The target is a head-tail adaptor protein from Pseudomonadota: MDYPEAGELDKRVRFRRVEHLPVAGGGLEASFPSEFDRWAKIVPVGTASYLAGMQTDRKITHRILVRYLEGVENDFEIVHRATVYRVERSAPLKGGRDFTVFEVEQLTNGS

The starting binder is a nanobody, numbered sequentially along its chain: EVQLQASGGGFVQPGGSLRLSCAASGADTSRWAAGWFRQAPGKEREFVSAISPGIRIRHYYADSVKGRFTISRDNSKNTVYLQMNSLRAEDTATYYCAWYKVLYSTRTEQYWGQGTQVTVSS

The two are predicted to dock like this:
């Protein structure tokens, strides 16, 4: 994945750490003890290989690129408009300290 | 299609130990949360313990069981465990496991096991 050009981080996304707390009656409730916003680039995986029908990593649907960011693990979601993405992995772009790439799964927003 | 198999209950003396298991079939539960609840006759179901999905695992315990019970999971077997040590008479109950399919942060589906009896008597 190449470095983004100026202005390519054009989507406002919200990072939120998700905790599921037990409640009376046997359910879980979600809470978000940490939330913050960043500018991001959102890229579907396999866009270039769509015609080949290749299976990517089984749960990864997108890569989300932001300025270098630490501390975001797989207990985070990334929200863009109505779409929620679950973080699966993260790594610095090309091993540097300029950008971070998140490999994410787009979750279903309803049934 | 998702089916839960709970096991490991039984009769034990005070101070003894039991290990409960709850295996899910028909789904990959590695991204699911799981929990244990218990209900004694004539009482409301109460929370015992829960474990979060993912690599950064969080463990939750009711105050009444902290330090005595340990929840764990084996994602390769789609199984959650409850190790119960230093059992007391008040731990006597039917224990129910639950698996929670997290669709996204605010939407979950619950799947419940049939329950397994734990009896602690002097």
């Amino acid at each position: 994945m190449d470095y983004p050009e100026a202005g390519e981080l054009d989507k406002r996304v919200r990072f939120r750490r998700v905790e599921h707390l037990p409640v009376a009656g046997g359910g879980l409730e979600a809470s978000f003890p940490s939330e913050f916003d960043r500018w991001a680039k959102i890229v579907p995986v396999g866009t270039a290989s769509y015609l080949a029908g290749m299976q990517t990593d089984r749960k990864i649907t997108h890569r989300i690129l932001v300025r270098y960011l630490e501390g975001v693990e797989n207990d985070f979601e990334i929200v863009h408009r109505a779409t929620v993405y679950r973080v699966e992995r993260s790594a610095p772009l090309k091993g540097g300290r300029d950008f971070t790439v998140f490999e994410v799964e787009q979750l279903t927003n309803g049934s | 299609e998702v089916q839960l198999q709970a096991s490991g209950g039984g009769f034990v003396q005070p101070g003894g130990s039991l290990r409960l298991s709850c295996a899910a079939s028909g789904a990959d539960t590695s991204r699911w949360a799981a929990g244990w609840f218990r209900q004694a006759p004539g009482k409301e179901r109460e929370f015992v313990s829960a474990i979060s999905p993912g690599i950064r695992i969080r463990h939750y315990y009711a105050d009444s069981v902290k330090g005595r019970f340990t929840i764990s999971r084996d994602n390769s077997k789609n199984t959650v465990y409850l190790q119960m040590n230093s059992l007391r008479a008040e731990d006597t109950a039917t224990y129910y496991c639950a698996w929670y399919k997290v669709l996204y942060s605010t939407r979950t589906e619950q799947y419940w096991g049939q329950g397994t009896q734990v009896t602690v008597s002097s």

All structures and binding outcomes here come from computer prediction, and none has been measured in an experiment.

The first step substitutes D28->T in the binder's CDR1, where D28 has no steady target contact. Does this make a better binder than the reference (the best design so far, here the starting one)?

Prediction: No, they are on par. T28 makes no steady contact either, which probably explains the tie. The reference stays.

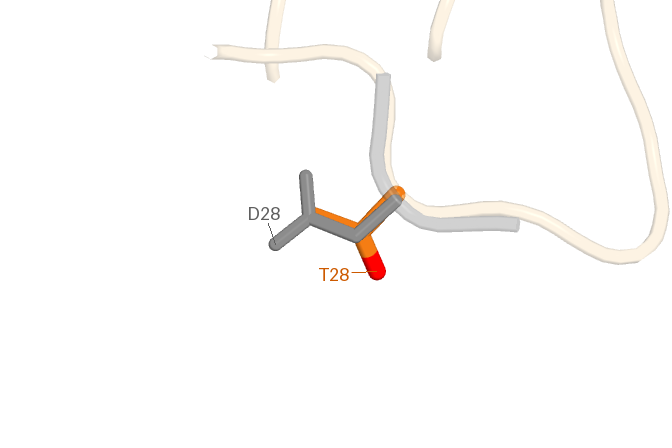
D28->T with the old binder laid onto the new pose, the old side chain gray and the new one orange; target residues, blue in these close-ups, are too distant to appear. Each close-up shows one of several predicted models, with close polar atoms joined by dashes; a bond that most other predictions lack is treated as absent in the text.

In CDR3, L103 only grazes the target's L107. Does L103->K improve, impair or maintain binding?

Prediction: It likely maintains binding. K103 packs on the target's N109 and hydrogen-bonds to its backbone, but the binder's R31 and S105 each lose a hydrogen bond. Gains and losses may cancel, and L103 stays.

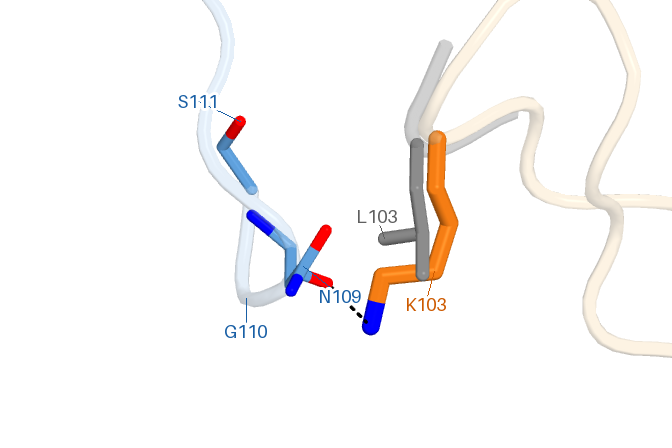
L103->K beside the target's N109, G110 and S111.

In CDR2, G54 lightly brushes the target's N74. Is the G54->H variant likely to gain or lose affinity?

Prediction: It is likely to gain affinity. H54 hydrogen-bonds to the target's H20 and packs on D75. A polar ring apparently reaches surface that glycine, lacking a side chain, leaves unused. This becomes the reference.

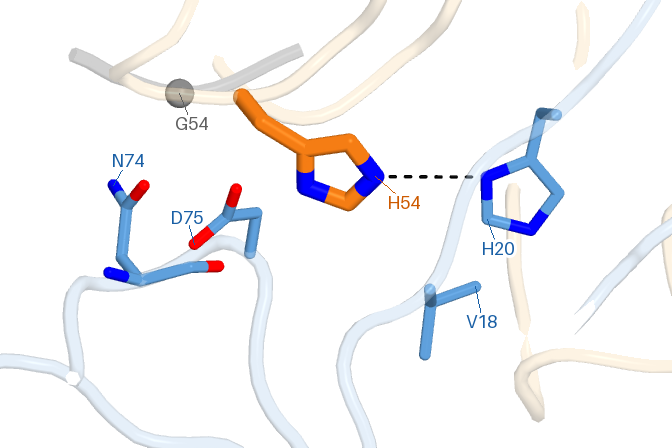
G54->H with the target's V18, H20, N74 and D75.

This step combines A33->I in CDR1 with Y104->T and S105->D in CDR3. A33 grazes the target's L28, Y104 packs on L107 and N109, and S105 hydrogen-bonds to R16, H20 and E77 while resting on V18 and F32. Is this version a better binder?

Prediction: Yes, it is better, and all three substitutions carry forward. I33 packs on the target's H20, P22 and L28, T104 on T108, and D105 on V84. The larger hydrophobic side chain at 33 plausibly outweighs the lost hydrogen bonds, though no substitution can be credited alone.

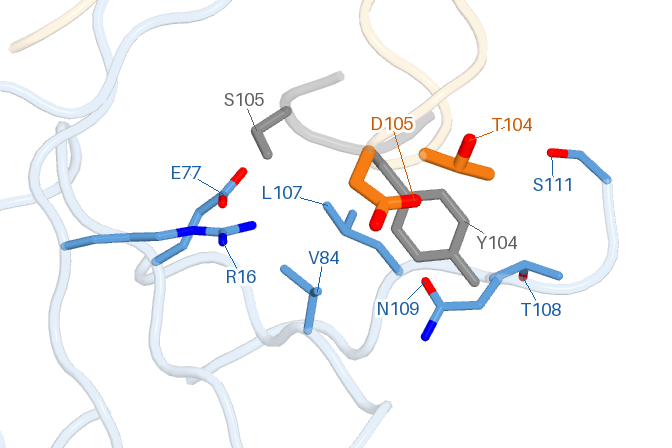
S105->D and Y104->T near the target's R16, E77, V84 and L107 to N109.

The binder's H54 packs on the target's N74 and D75, I55 packs on N74 and bonds to it through its backbone, and D105 rests on V84. What do H54->R, I55->H and D105->H together do to binding?

Prediction: They likely impair it greatly, so the reference stays. R54 and H55 remain against the target's N74, but H55 lacks the backbone bond and H105 shifts to F32. The binder's R31 also leaves the target's R86, and T104 leaves T108. These scattered losses suggest a disturbed fit.

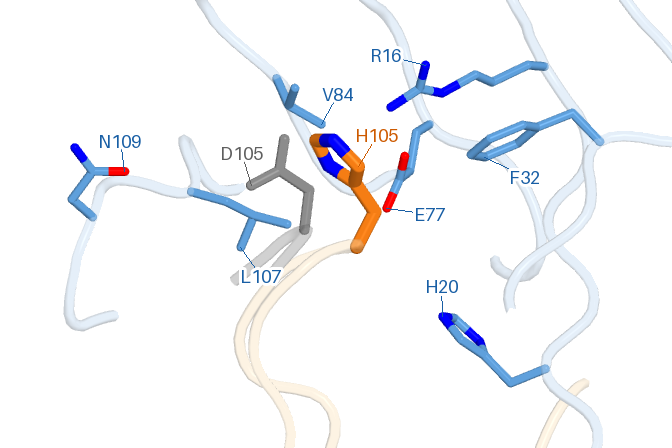
D105->H among the target's R16, F32, E77 and V84.

In CDR2, R56 forms a salt bridge with the target's D75, packs on E73 and bonds to the G71 backbone. In CDR3, V102 packs on the target's H20, T104 on T108, and Q110 packs on and bonds to G26. Does affinity rise or fall with R56->Y, V102->G, T104->I and Q110->T?

Prediction: It likely falls sharply, and the set is dropped. The model cannot place this binder reliably, so its contacts are unknown. Removing a positive charge from an acidic patch is one possible cause.

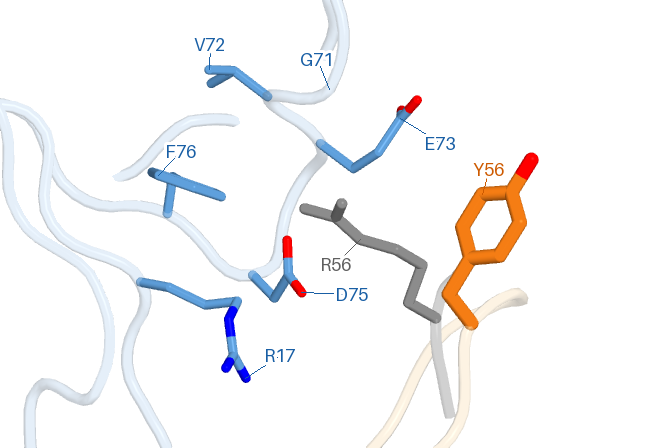
R56->Y laid onto the earlier design's pose, near the target's G71, E73 and D75.

The binder's I55 lies against the target's N74 and bonds to it through its backbone. Is the I55->T version a better binder?

Prediction: Yes, and it becomes the reference. T55 keeps the backbone bond and adds another hydrogen bond to N74, while the binder's R56 gains a salt bridge with the target's E73. A small hydroxyl side chain seems to suit this polar loop better than a hydrocarbon.

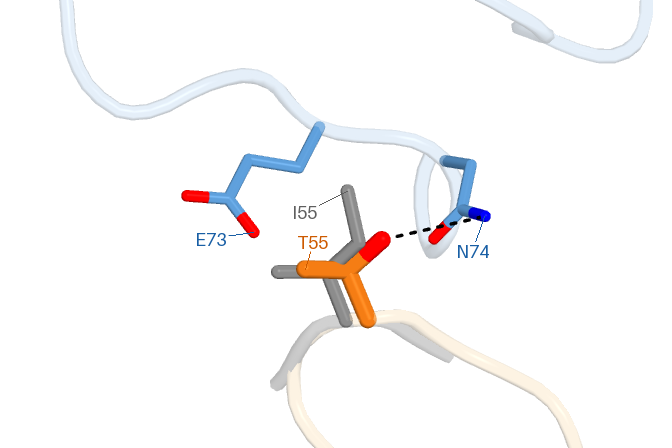
I55->T beside the target's E73 and N74.

In CDR1, R31 forms a salt bridge with the target's E88, bonds to the N74 backbone and packs on R86 despite their like charges, while I33 covers H20, P22 and L28. The binder's V102 and T104 now touch the target only lightly. How does binding respond to R31->F, I33->R, V102->I and T104->H?

Prediction: It is likely much impaired, and none is kept. F31 merely grazes the target's R58, and R33 bonds to H20 but leaves P22 and L28. I102 packs on H20 and L28, and H104 on N109, which seems too little to replace the lost salt bridge and hydrophobic packing.

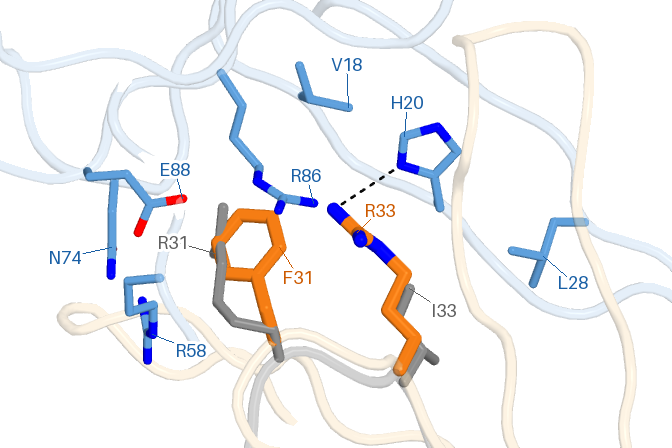
R31->F and I33->R with the target's H20, L28, R58, R86 and E88.

S30 in CDR1 has no steady target contact. Is S30->R likely to gain or lose affinity?

Prediction: Likely neither; affinity probably holds, and the reference stays. R30 forms a salt bridge with the target's D57, but the framework's R45 loses its bond to the target's A24 backbone, perhaps offsetting it.

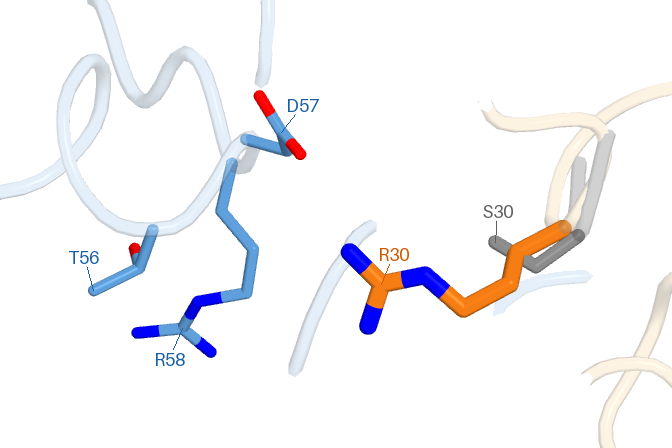
S30->R near the target's T56, D57 and R58.

The binder's R31 pairs with the target's E88 and contacts N74 and R86, while V102 skims H20, L28 and R86, and L103 skims L107. Do R31->Y, V102->M and L103->I make a better binder?

Prediction: No, a poorer one, so they are dropped. Y31 packs on the target's R58 and hydrogen-bonds to E88, M102 packs on H20, and I103 still only skims L107. Losing the charge at 31 may be the cost, even though the binder's K101 gains a salt bridge with the target's D57.

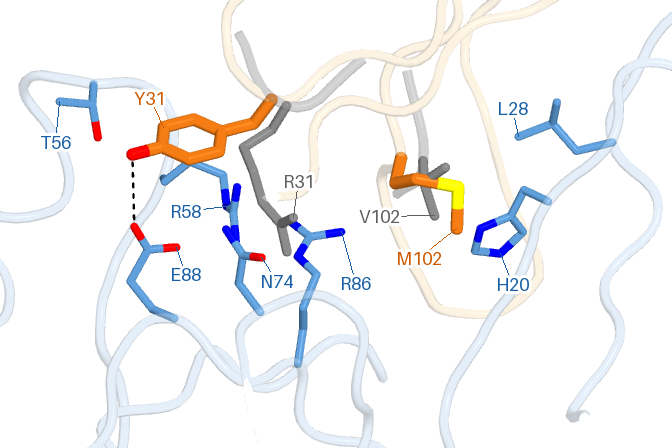
R31->Y and V102->M with the target's H20, R58, R86 and E88.

The binder's I33 packs on the target's H20, P22 and L28, V102 makes only glancing contact, and D105 rests on V84. Do I33->L, V102->S and D105->R improve, impair or maintain binding?

Prediction: They likely impair it, and the reference stays. L33 loses the target's P22, S102 only grazes R86, and R105 sits near the like-charged R16. The framework's F37 also slips from the target's P22, V23 and A24 to G26. Repulsion and looser packing may both contribute.

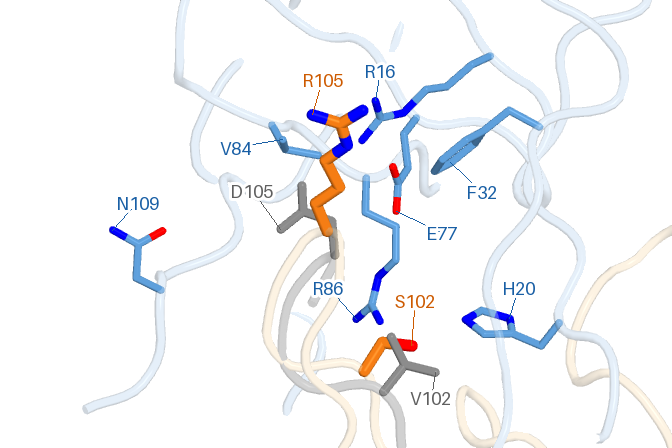
D105->R and V102->S near the target's R16, H20, V84 and R86.

In CDR2, H54 and T55 hold the target's N74. In CDR3, Y100 packs on the target's P22, G27 and L28, and V102 grazes H20, L28 and R86. What happens to affinity with H54->G, T55->I, Y100->L and V102->P?

Prediction: It is likely to drop steeply, and the set is discarded. No dependable pose emerges. Two favorable CDR2 substitutions are undone, and proline may distort CDR3, but these effects cannot be separated.

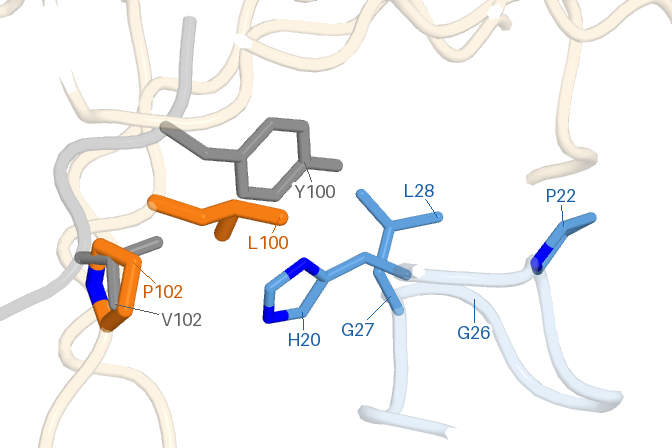
Y100->L and V102->P with the target's H20, P22 and G26 to L28.

The binder's Y100 spans the target's P22, G27 and L28. Is the Y100->I version a better binder?

Prediction: No, it is poorer, so Y100 stays. I100 reaches only L28, and the binder's I33 and F37 both lose the target's P22. The broad ring seems to help seat this stretch against its neighbors too.

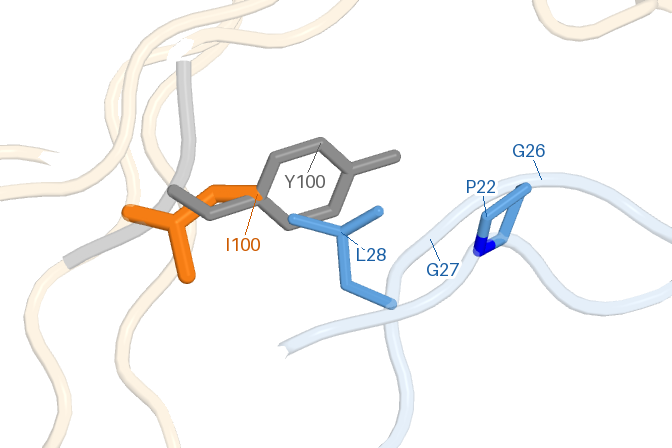
Y100->I beside the target's P22, G26, G27 and L28.

The binder's D28 and S30 in CDR1 and I57 in CDR2 have no steady target contact, and L103 grazes the target's L107. How do D28->T, S30->R, I57->T and L103->I together affect binding?

Prediction: They likely improve it, giving a new reference. R30 now forms a salt bridge with the target's E88, bonds to the D57 backbone and packs on the like-charged R58. T28 and I103 make only light contact, and T57 nothing steady. Since D28->T and S30->R each tied when tried alone, the gain may depend on the combination.

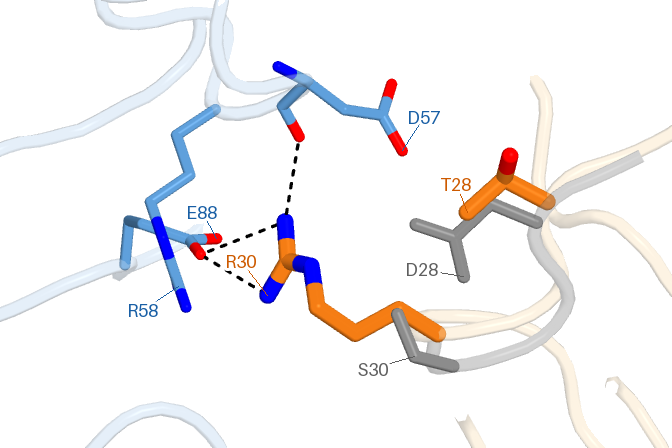
S30->R and D28->T near the target's D57, R58 and E88.

The binder's H54 packs on the target's N74 and D75, T55 bonds to N74, V102 makes glancing contact, and T104 packs on T108. Is affinity gained or lost with H54->G, T55->G, V102->S and T104->S?

Prediction: Much is likely lost, and none is kept. The model finds no trustworthy placement. All four side chains shrink, plausibly removing support in both CDR2 and CDR3.

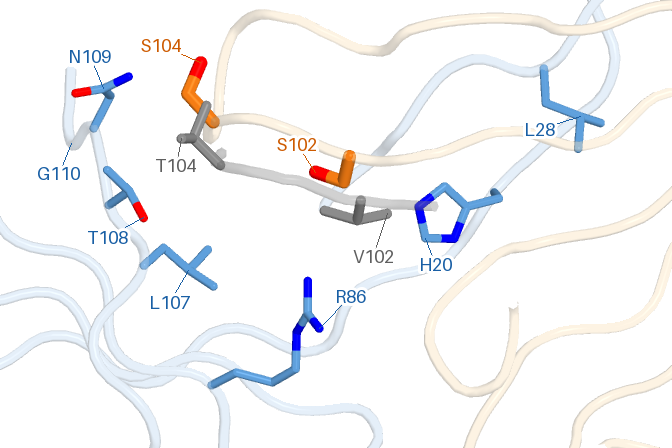
T104->S and V102->S near the target's H20, R86 and L107 to G110.

The binder's Y100 still covers the target's P22, G27 and L28. Does Y100->L make a better binder?

Prediction: No, a poorer one, and Y100 stays. Like isoleucine, leucine reaches only L28, and the binder's F37 again loses the target's V23. A new salt bridge from D105 to the target's R16 apparently cannot make up for the missing ring.

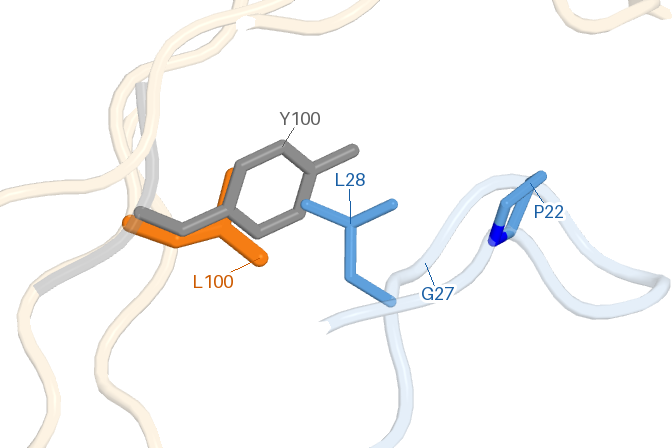
Y100->L with the target's P22, G27 and L28.

The best design carries D28->T, S30->R, A33->I, G54->H, I55->T, I57->T, L103->I, Y104->T and S105->D, and is predicted to bind far better than the start: EVQLQASGGGFVQPGGSLRLSCAASGATTRRWIAGWFRQAPGKEREFVSAISPHTRTRHYYADSVKGRFTISRDNSKNTVYLQMNSLRAEDTATYYCAWYKVITDTRTEQYWGQGTQVTVSS

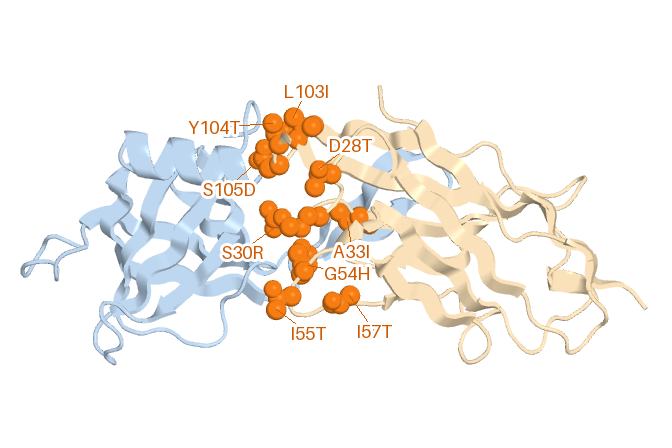
The final complex, with the target pale blue, the binder pale orange and the side chains that differ from the start as orange spheres.

What does this target want from a binder? The predictions favor hydrophobic cover for its H20 to L28 stretch, supplied by the binder's I33, F37, F47, Y60 and Y100. The ring at 100 is the best-tested part, since both aliphatic replacements fare worse.

Around the target's E73, N74 and D75, they favor histidine at binder position 54 and threonine at 55, each supported by a single substitution. Arginines complement the acidic residues in the model: the binder's R56 and R58 reach the target's E73, D75 and E19, while R30 and R31 reach E88.

The predictions discourage shrinking 54 and 55, removing the charge at 31 or 56, and placing arginine at 33 or 105, though this evidence comes from combined substitutions. Every variant replacing the binder's V102 also fares worse, but none changes it alone, so keeping valine is only a precaution.